The starting design is a helical minibinder of 72 residues, and it sits against the loops of its target, a DUF2141 domain-containing protein from Pseudomonadota. All structures and effects on binding here come from computer modelling, not from measurement.

Target sequence: MSTRRSVMQKLSLLAILCTLSATSAFAGDLTVKVSGVAGATGQVGCGLHASGATFPMGQTPAQVWVPANPAGVTCRFEGVAPGAYAVAVSHDLNGNRKTDTNFLGMPTEAWGVSNNVRPGLRAPRFDEARFAVPAEGATISVRIAR

Starting design: HLSREEQIAITKSLLAEAEDLMKFVSEKFGQSFDDVLEEFKNDGSKDPEDYEILKKIKGAYVLLKRILRELQ

Predicted complex (target, then binder):
Amino acid sequence: MSTRRSVMQKLSLLAILCTLSATSAFAGDLTVKVSGVAGATGQVGCGLHASGATFPMGQTPAQVWVPANPAGVTCRFEGVAPGAYAVAVSHDLNGNRKTDTNFLGMPTEAWGVSNNVRPGLRAPRFDEARFAVPAEGATISVRIAR
Amino acid sequence: HLSREEQIAITKSLLAEAEDLMKFVSEKFGQSFDDVLEEFKNDGSKDPEDYEILKKIKGAYVLLKRILRELQ
């Protein structure tokens, strides 16, 4: 009745602890509330970026597109692993699911980024728009403008 | 192979984009584009990346105006 039962109890506690650690692998949702939408034409696109390599206008597999609504829209990213991110938002008036730009690569449609960073003329940098998403998820607000 | 008329139309379109950018800058900073550019040139506290952008806008405008004159 011995030391083998005690070892089995300790192994079961380790299995329970591993099971509890596995529940933290189910990351929460990131909700992005978008304001400043000028009208109901087209779509609003939200891109979730994990690095400056793609931020703000590069392609990311984590994109959400919703119909435009002047009352505001919500982009929801499901199952976001804990970490540092930046969000870029654009109003795509023609529905092509691309950020239309001029010949200098500057957006011609309304846009905004996480932390509501708006530099003078340059694009926002990832580090300026960077925020933490904890394991339970997060809600942020982004305001767009031309 | 683009015709002269097509080259004129493209050049006018690009020039309109440059003029829209100059207008945007003027509205954002509350002064003429050339005054904004001169301010950034002379004020070392201004963001150097913004100054490079202003120079690119002006350079594109000047070049496109010249190209258009030569095509017409």

The binder's Leu14, Glu17, Ala18 and Ala60 gather around the target's Phe103, while its Leu21 and Ile57 meet the neighbouring Leu104. Further along, the binder's Val25, Phe29, Ile53 and Leu54 surround the target's Leu121, and its Asp47, Glu49 and Asp50 face the stretch from Gly120 to Arg125. Each step changes the binder's running best and is compared with it.

We begin with glutamate 49 to glutamine, aspartate 50 to asparagine and leucine 54 to valine. Computed binding goes down sharply, and the model cannot place the binder reliably. Glu49 had a salt bridge to the target's Arg125, Asp50 hydrogen-bonded to the backbone of Leu121 and Arg122, and Leu54 lay against Leu121. Removing negative charge beside arginines may be costly, but these changes cannot be separated.

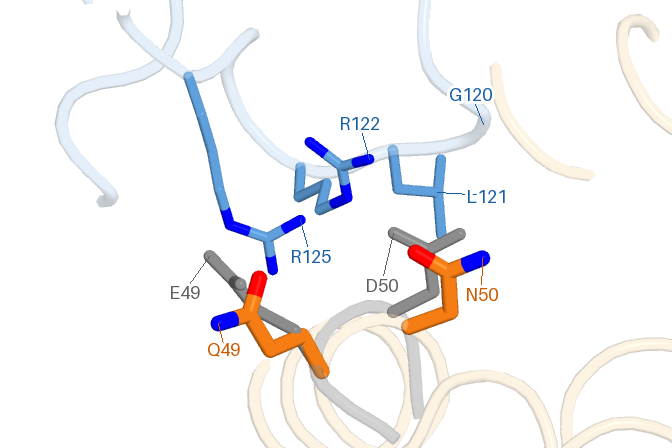
Asn50 and Gln49, laid onto the earlier pose near the target's Gly120, Leu121, Arg122 and Arg125, with old side chains gray, new ones orange and target residues blue. Throughout, dashed lines are the polar contacts of just the one model drawn; the description keeps to bonds found in a majority of the models.

Next is phenylalanine 24 to histidine, and computed binding stays about level. The phenylalanine only grazed the target's Leu121 and Arg146, and the histidine just brushes Arg146. So light a contact seems to tolerate a more polar ring.

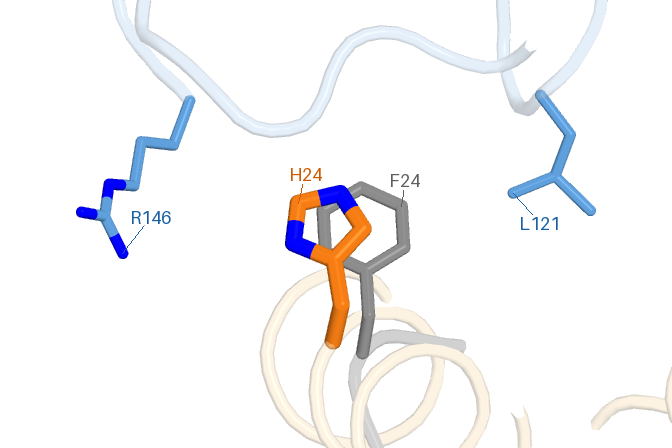
Phenylalanine 24 to histidine, with the target's Leu121 and Arg146.

With valine 25 to threonine, computed binding goes up. Threonine is similar in shape, with a hydroxyl replacing a methyl, and touches the target's Leu121 more lightly. Elsewhere, the binder's Phe24 settles against Arg146 and Phe29 against Gly120, while Lys28 comes near the like-charged Arg118. The gain may reflect this small resettling. Thr25 joins the running best.

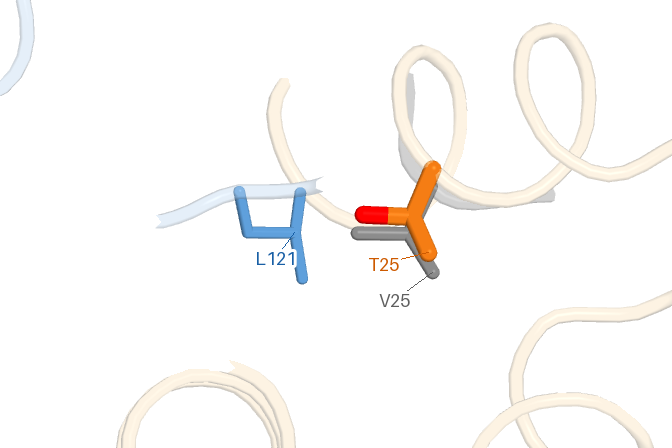
Valine 25 to threonine, beside the target's Leu121.

Now we take aspartate 20 to asparagine and alanine 60 to glycine. Computed binding drops a long way. Asp20 had a salt bridge to the target's Arg146, Ala60 rested against Phe103, and neither replacement keeps a stable contact. Either loss could matter, and glycine also tends to weaken a helix.

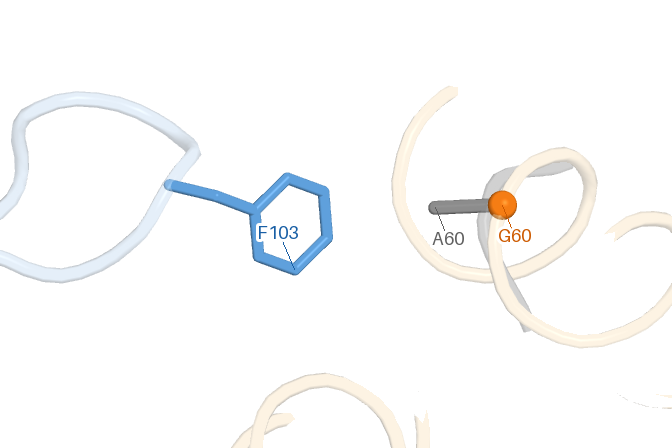
Alanine 60 to glycine, beside the target's Phe103.

The following step combines alanine 18 to serine, aspartate 50 to glycine and lysine 56 to methionine. Again computed binding falls steeply, leaving no dependable pose. Ala18 touched the target's Phe103, and Lys56 only skimmed Leu104. Glycine has no side chain to make Asp50's hydrogen bonds, a plausible cause though not an isolated one.

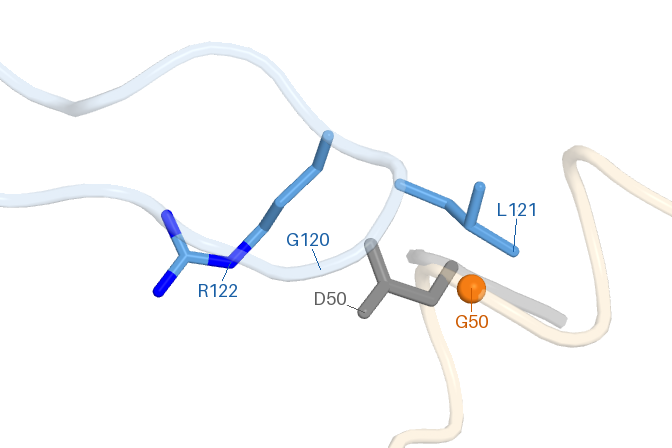
Aspartate 50 to glycine, with the target's Gly120, Leu121 and Arg122.

Threonine 25 to isoleucine, together with glutamate 49 to proline, sends computed binding far down. The binder's placement becomes uncertain. Isoleucine adds bulk beside the target's Leu121. Proline removes the charge that paired with Arg125 and restricts the backbone in the third helix, so there are several possible causes.

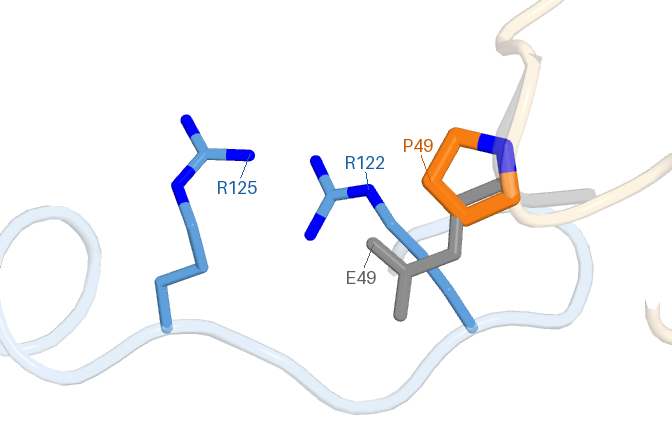
Glutamate 49 to proline, with the target's Arg122 and Arg125.

Then come alanine 18 to serine, aspartate 47 to glutamate and leucine 54 to tryptophan. Computed binding goes down heavily, with no trustworthy pose to inspect. Glutamate retains the charge with which Asp47 met the target's Arg122. Serine puts a polar group by Phe103, and tryptophan may be too large for the space beside Leu121.

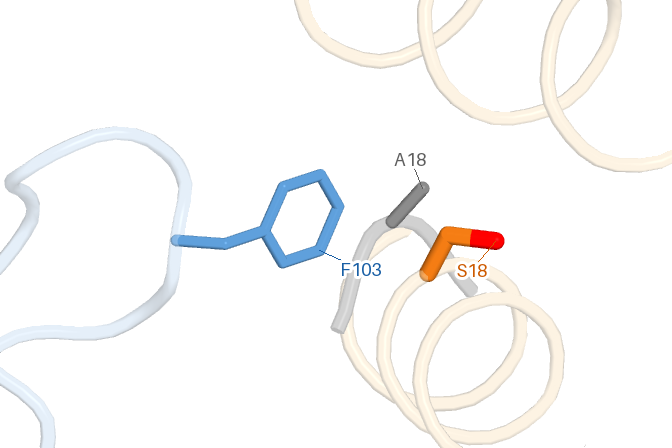
Alanine 18 to serine, beside the target's Phe103.

For phenylalanine 24 to isoleucine, computed binding goes down. In the running best the ring lies against the target's Leu121 and Arg146, whereas isoleucine only grazes Arg146. New hydrogen bonds from the binder's Lys28 to the backbone of Pro119 and Gly120 do not compensate. Since histidine was tolerated earlier, a flat ring may matter more here than hydrophobicity.

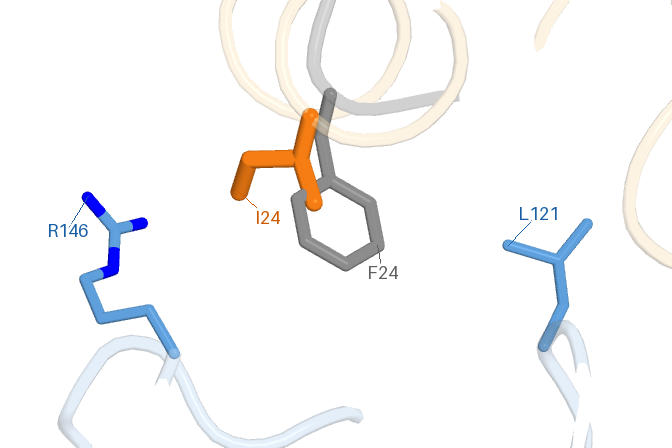
Phenylalanine 24 to isoleucine, with the target's Leu121 and Arg146.

Glutamate 17 to methionine brings a large fall in computed binding, and the model no longer settles on a pose. Glu17 lay along the target's Asn102 and Phe103 and hydrogen-bonded to the backbone of Phe103. Methionine has comparable length but lacks that polar tip, which suggests the hydrogen bond helps locate the first helix.

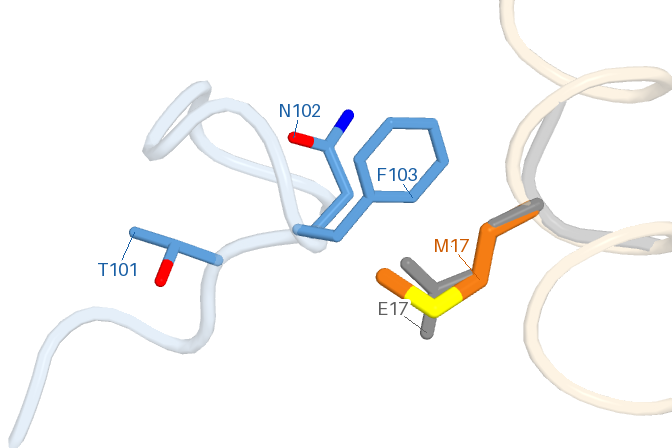
Glutamate 17 to methionine, laid onto the earlier pose beside the target's Thr101, Asn102 and Phe103.

We move to phenylalanine 29 to serine, aspartate 50 to phenylalanine and lysine 56 to isoleucine. Computed binding is much lower, and the pose is unreliable. Serine removes the ring that covered the target's Gly120 and Leu121, while phenylalanine at 50 offers that loop's backbone no hydrogen-bonding partner. The share of each change, including Ile56, is unknown.

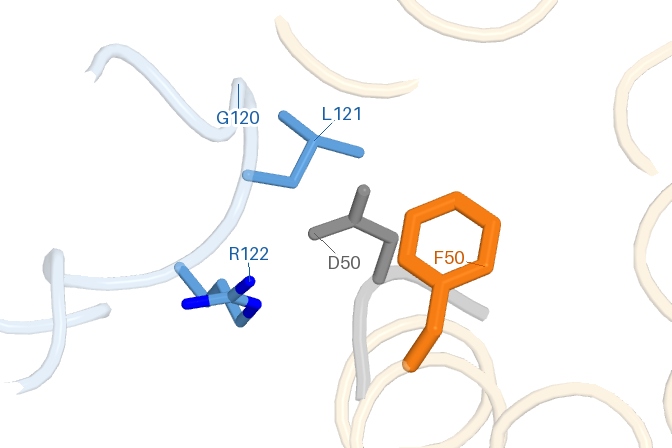
Aspartate 50 to phenylalanine, with the target's Gly120, Leu121 and Arg122.

Here is aspartate 50 to leucine on its own. Computed binding plunges, and again the binder finds no convincing placement. Leucine is roughly aspartate's size but carries no charge and cannot hydrogen-bond to the backbone of the target's Leu121 and Arg122. This isolates position 50, and suggests that filling the space is not enough.

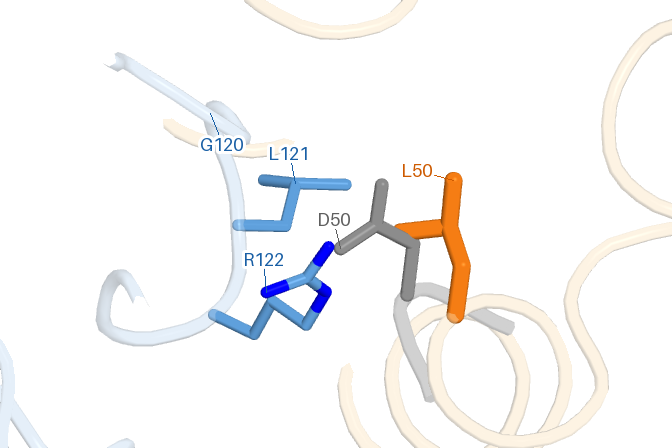
Aspartate 50 to leucine, with the target's Gly120, Leu121 and Arg122.

When we make glutamate 17 to glutamine and methionine 22 to glutamine, computed binding rises. Gln17 keeps glutamate's contacts, including the hydrogen bond to the target's Phe103 backbone, so charge appears unnecessary there. Position 22 has no lasting contact before or after. The binder's Lys28 gains hydrogen bonds to the backbone of Pro119 and Gly120, and Lys56 leans on Leu104. Both also appeared with Ile24, so they do not fully explain the gain. The two glutamines enter the running best together.

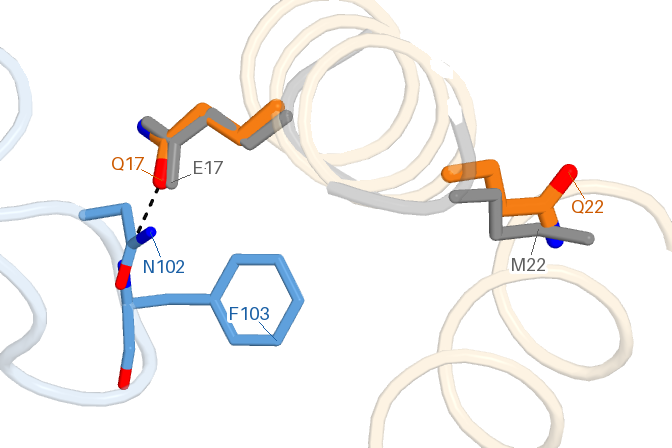
Glutamate 17 to glutamine and methionine 22 to glutamine, with the target's Asn102 and Phe103.

Glutamine 17 to aspartate takes computed binding down. Aspartate still touches the target's Phe103 but loses the backbone hydrogen bond and the contact with Asn102. It is one carbon shorter than glutamate or glutamine, so this position seems to need reach as well as polarity.

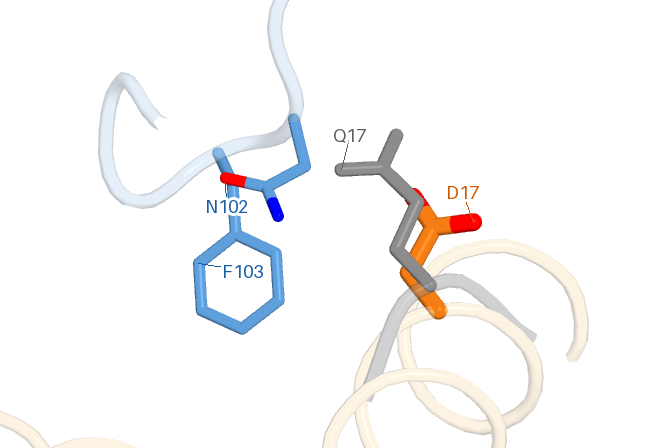
Glutamine 17 to aspartate, with the target's Asn102 and Phe103.

Now consider glutamine 17 to glutamate, phenylalanine 29 to valine and aspartate 50 to asparagine. Computed binding goes down a great deal, without a credible pose. Glutamate served at 17 before, so suspicion falls on the smaller side chain over the target's Gly120 and Leu121 and on the lost charge at 50.

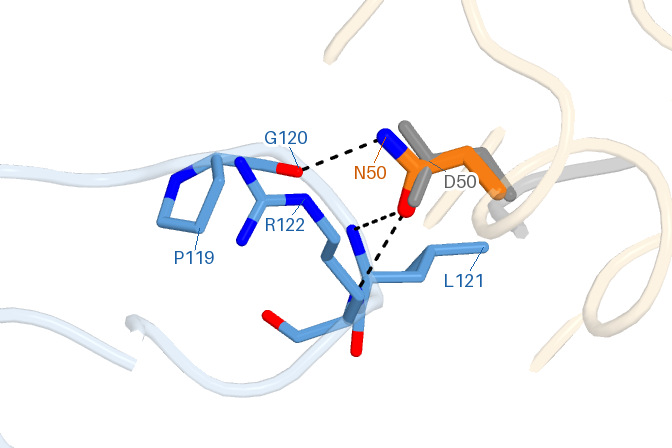
Aspartate 50 to asparagine, with the target's Pro119, Gly120, Leu121 and Arg122.

With leucine 14 to phenylalanine and lysine 28 to histidine, computed binding falls markedly. Phe14 still meets the target's Phe103. His28 stays against Gly120 but lacks lysine's backbone hydrogen bonds, and the binder's Phe29 slips off Gly120. Leaving the like-charged Arg118 brings no net benefit, though the bulkier residue at 14 could also contribute to the fall.

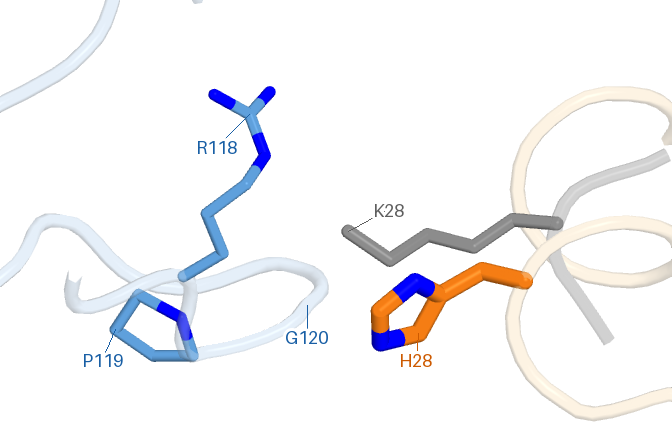
Lysine 28 to histidine, with the target's Arg118, Pro119 and Gly120.

Leucine 14 to isoleucine and aspartate 47 to glutamate leave computed binding essentially unchanged. Ile14 keeps the contact with the target's Phe103. The longer Glu47 pairs with Arg125 as well as Arg122, while the binder's Leu21 loses touch with Asn102. An added salt bridge need not improve a design, and the running best stands.

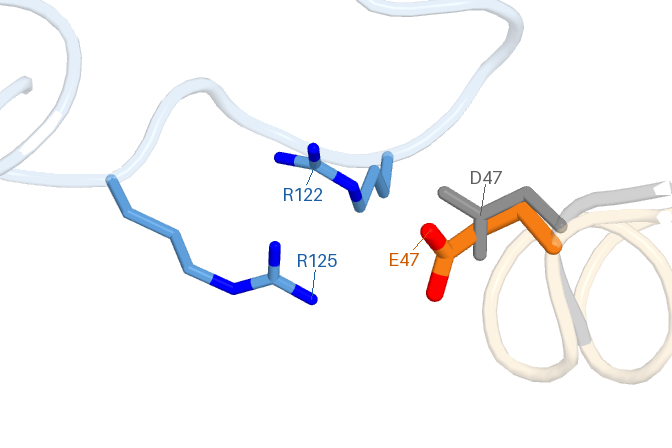
Aspartate 47 to glutamate, with the target's Arg122 and Arg125.

After leucine 21 to serine, computed binding is far lower. Leucine nestled among the target's Asn102, Phe103, Leu104 and Met106. The binder now adopts a different pose, with Ser21 hydrogen-bonding to the backbone of Leu121. In this setting, the leucine's bulk apparently helps hold the original arrangement.

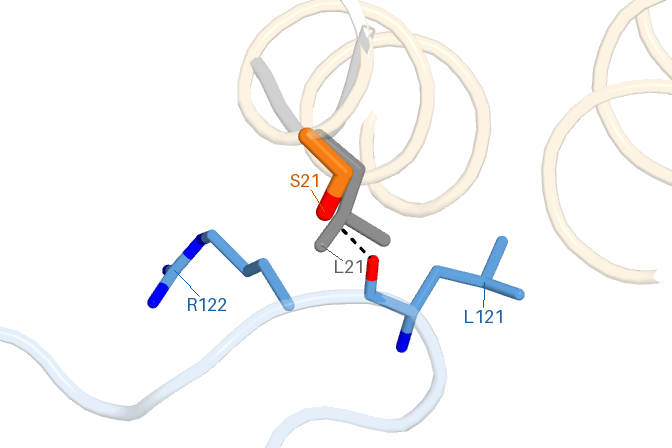
Leucine 21 to serine, with the old binder laid onto the new pose near the target's Leu121 and Arg122.

Another step joins aspartate 20 to asparagine, aspartate 50 to asparagine and leucine 54 to serine. Computed binding declines steeply. Position 20 has no stable contact either way. Asn50 does hydrogen-bond to the backbone of the target's Pro119, Leu121 and Arg122, but Ser54 scarcely reaches Leu121, and the binder's Gln17 loses its bond to Phe103. Hydrogen bonds at 50 are evidently not sufficient, and the lost charge or hydrophobic cover may matter too.

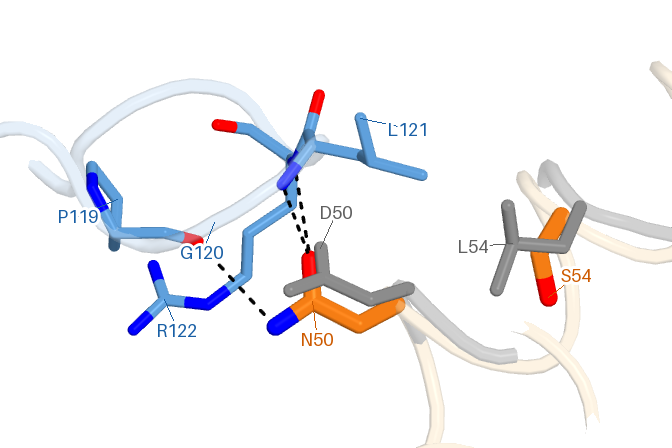
Aspartate 50 to asparagine and leucine 54 to serine, with the target's Pro119, Gly120, Leu121 and Arg122.

We turn to leucine 21 to serine, phenylalanine 24 to histidine and leucine 54 to isoleucine. Computed binding goes up. This time Ser21 hydrogen-bonds to the target's Asn102 and touches Met106. His24 lightly brushes Met106, Leu121 and Arg146, and Ile54 keeps Leu121 covered. The binder's Thr25 closes on Leu121, Lys56 bonds to the Leu104 backbone, and Ile57 shifts from Leu104 to Met106, while Ala18 leaves Phe103. Alone, Ser21 lowered computed binding and His24 was neutral in an earlier design, so the gain seems to depend on context. All three changes are carried forward.

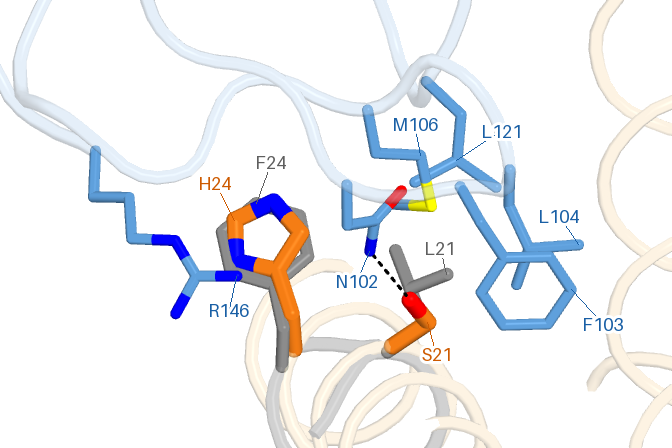
Leucine 21 to serine and phenylalanine 24 to histidine, with the target's Asn102, Phe103, Leu104, Met106, Leu121 and Arg146.

That design is the best overall. It differs from the start by Gln17, Ser21, Gln22, His24, Thr25 and Ile54, its interface is predicted with confidence, and its computed binding is far higher.

Final design: HLSREEQIAITKSLLAQAEDSQKHTSEKFGQSFDDVLEEFKNDGSKDPEDYEIIKKIKGAYVLLKRILRELQ

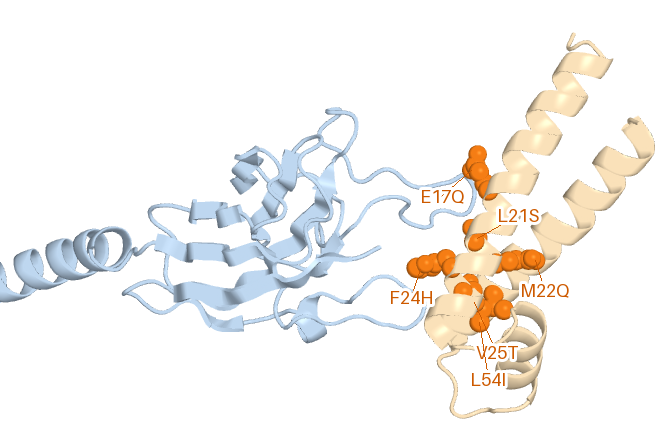
The whole final complex, with the target pale blue, the binder pale orange and the side chains that differ from the start as orange spheres.

So what does this target want? The predictions favor hydrophobic cover for its protruding loop residues. The binder's Leu14, Ala60 and Leu64 surround Phe103, Ile57 meets Met106, and Phe29, Ile53 and Ile54 enclose Leu121, with threonine preferred to valine at 25. They also favor polar partners for the loop backbone: glutamine or glutamate at binder position 17, aspartate at 50, and probably lysine at 28. Acidic side chains at 47, 49 and 20 complement the target's Arg122, Arg125 and Arg146, although none was tested alone.

The predictions argue against replacing Asp50, against a short or nonpolar side chain at 17, and against trading the ring at 24 for isoleucine. Shrinking Phe29, or straying from leucine or isoleucine at 54, also fared poorly, though always alongside other changes. And they favor serine at 21 only in the company of His24 and Ile54, so that position is best judged together with the rest of the interface.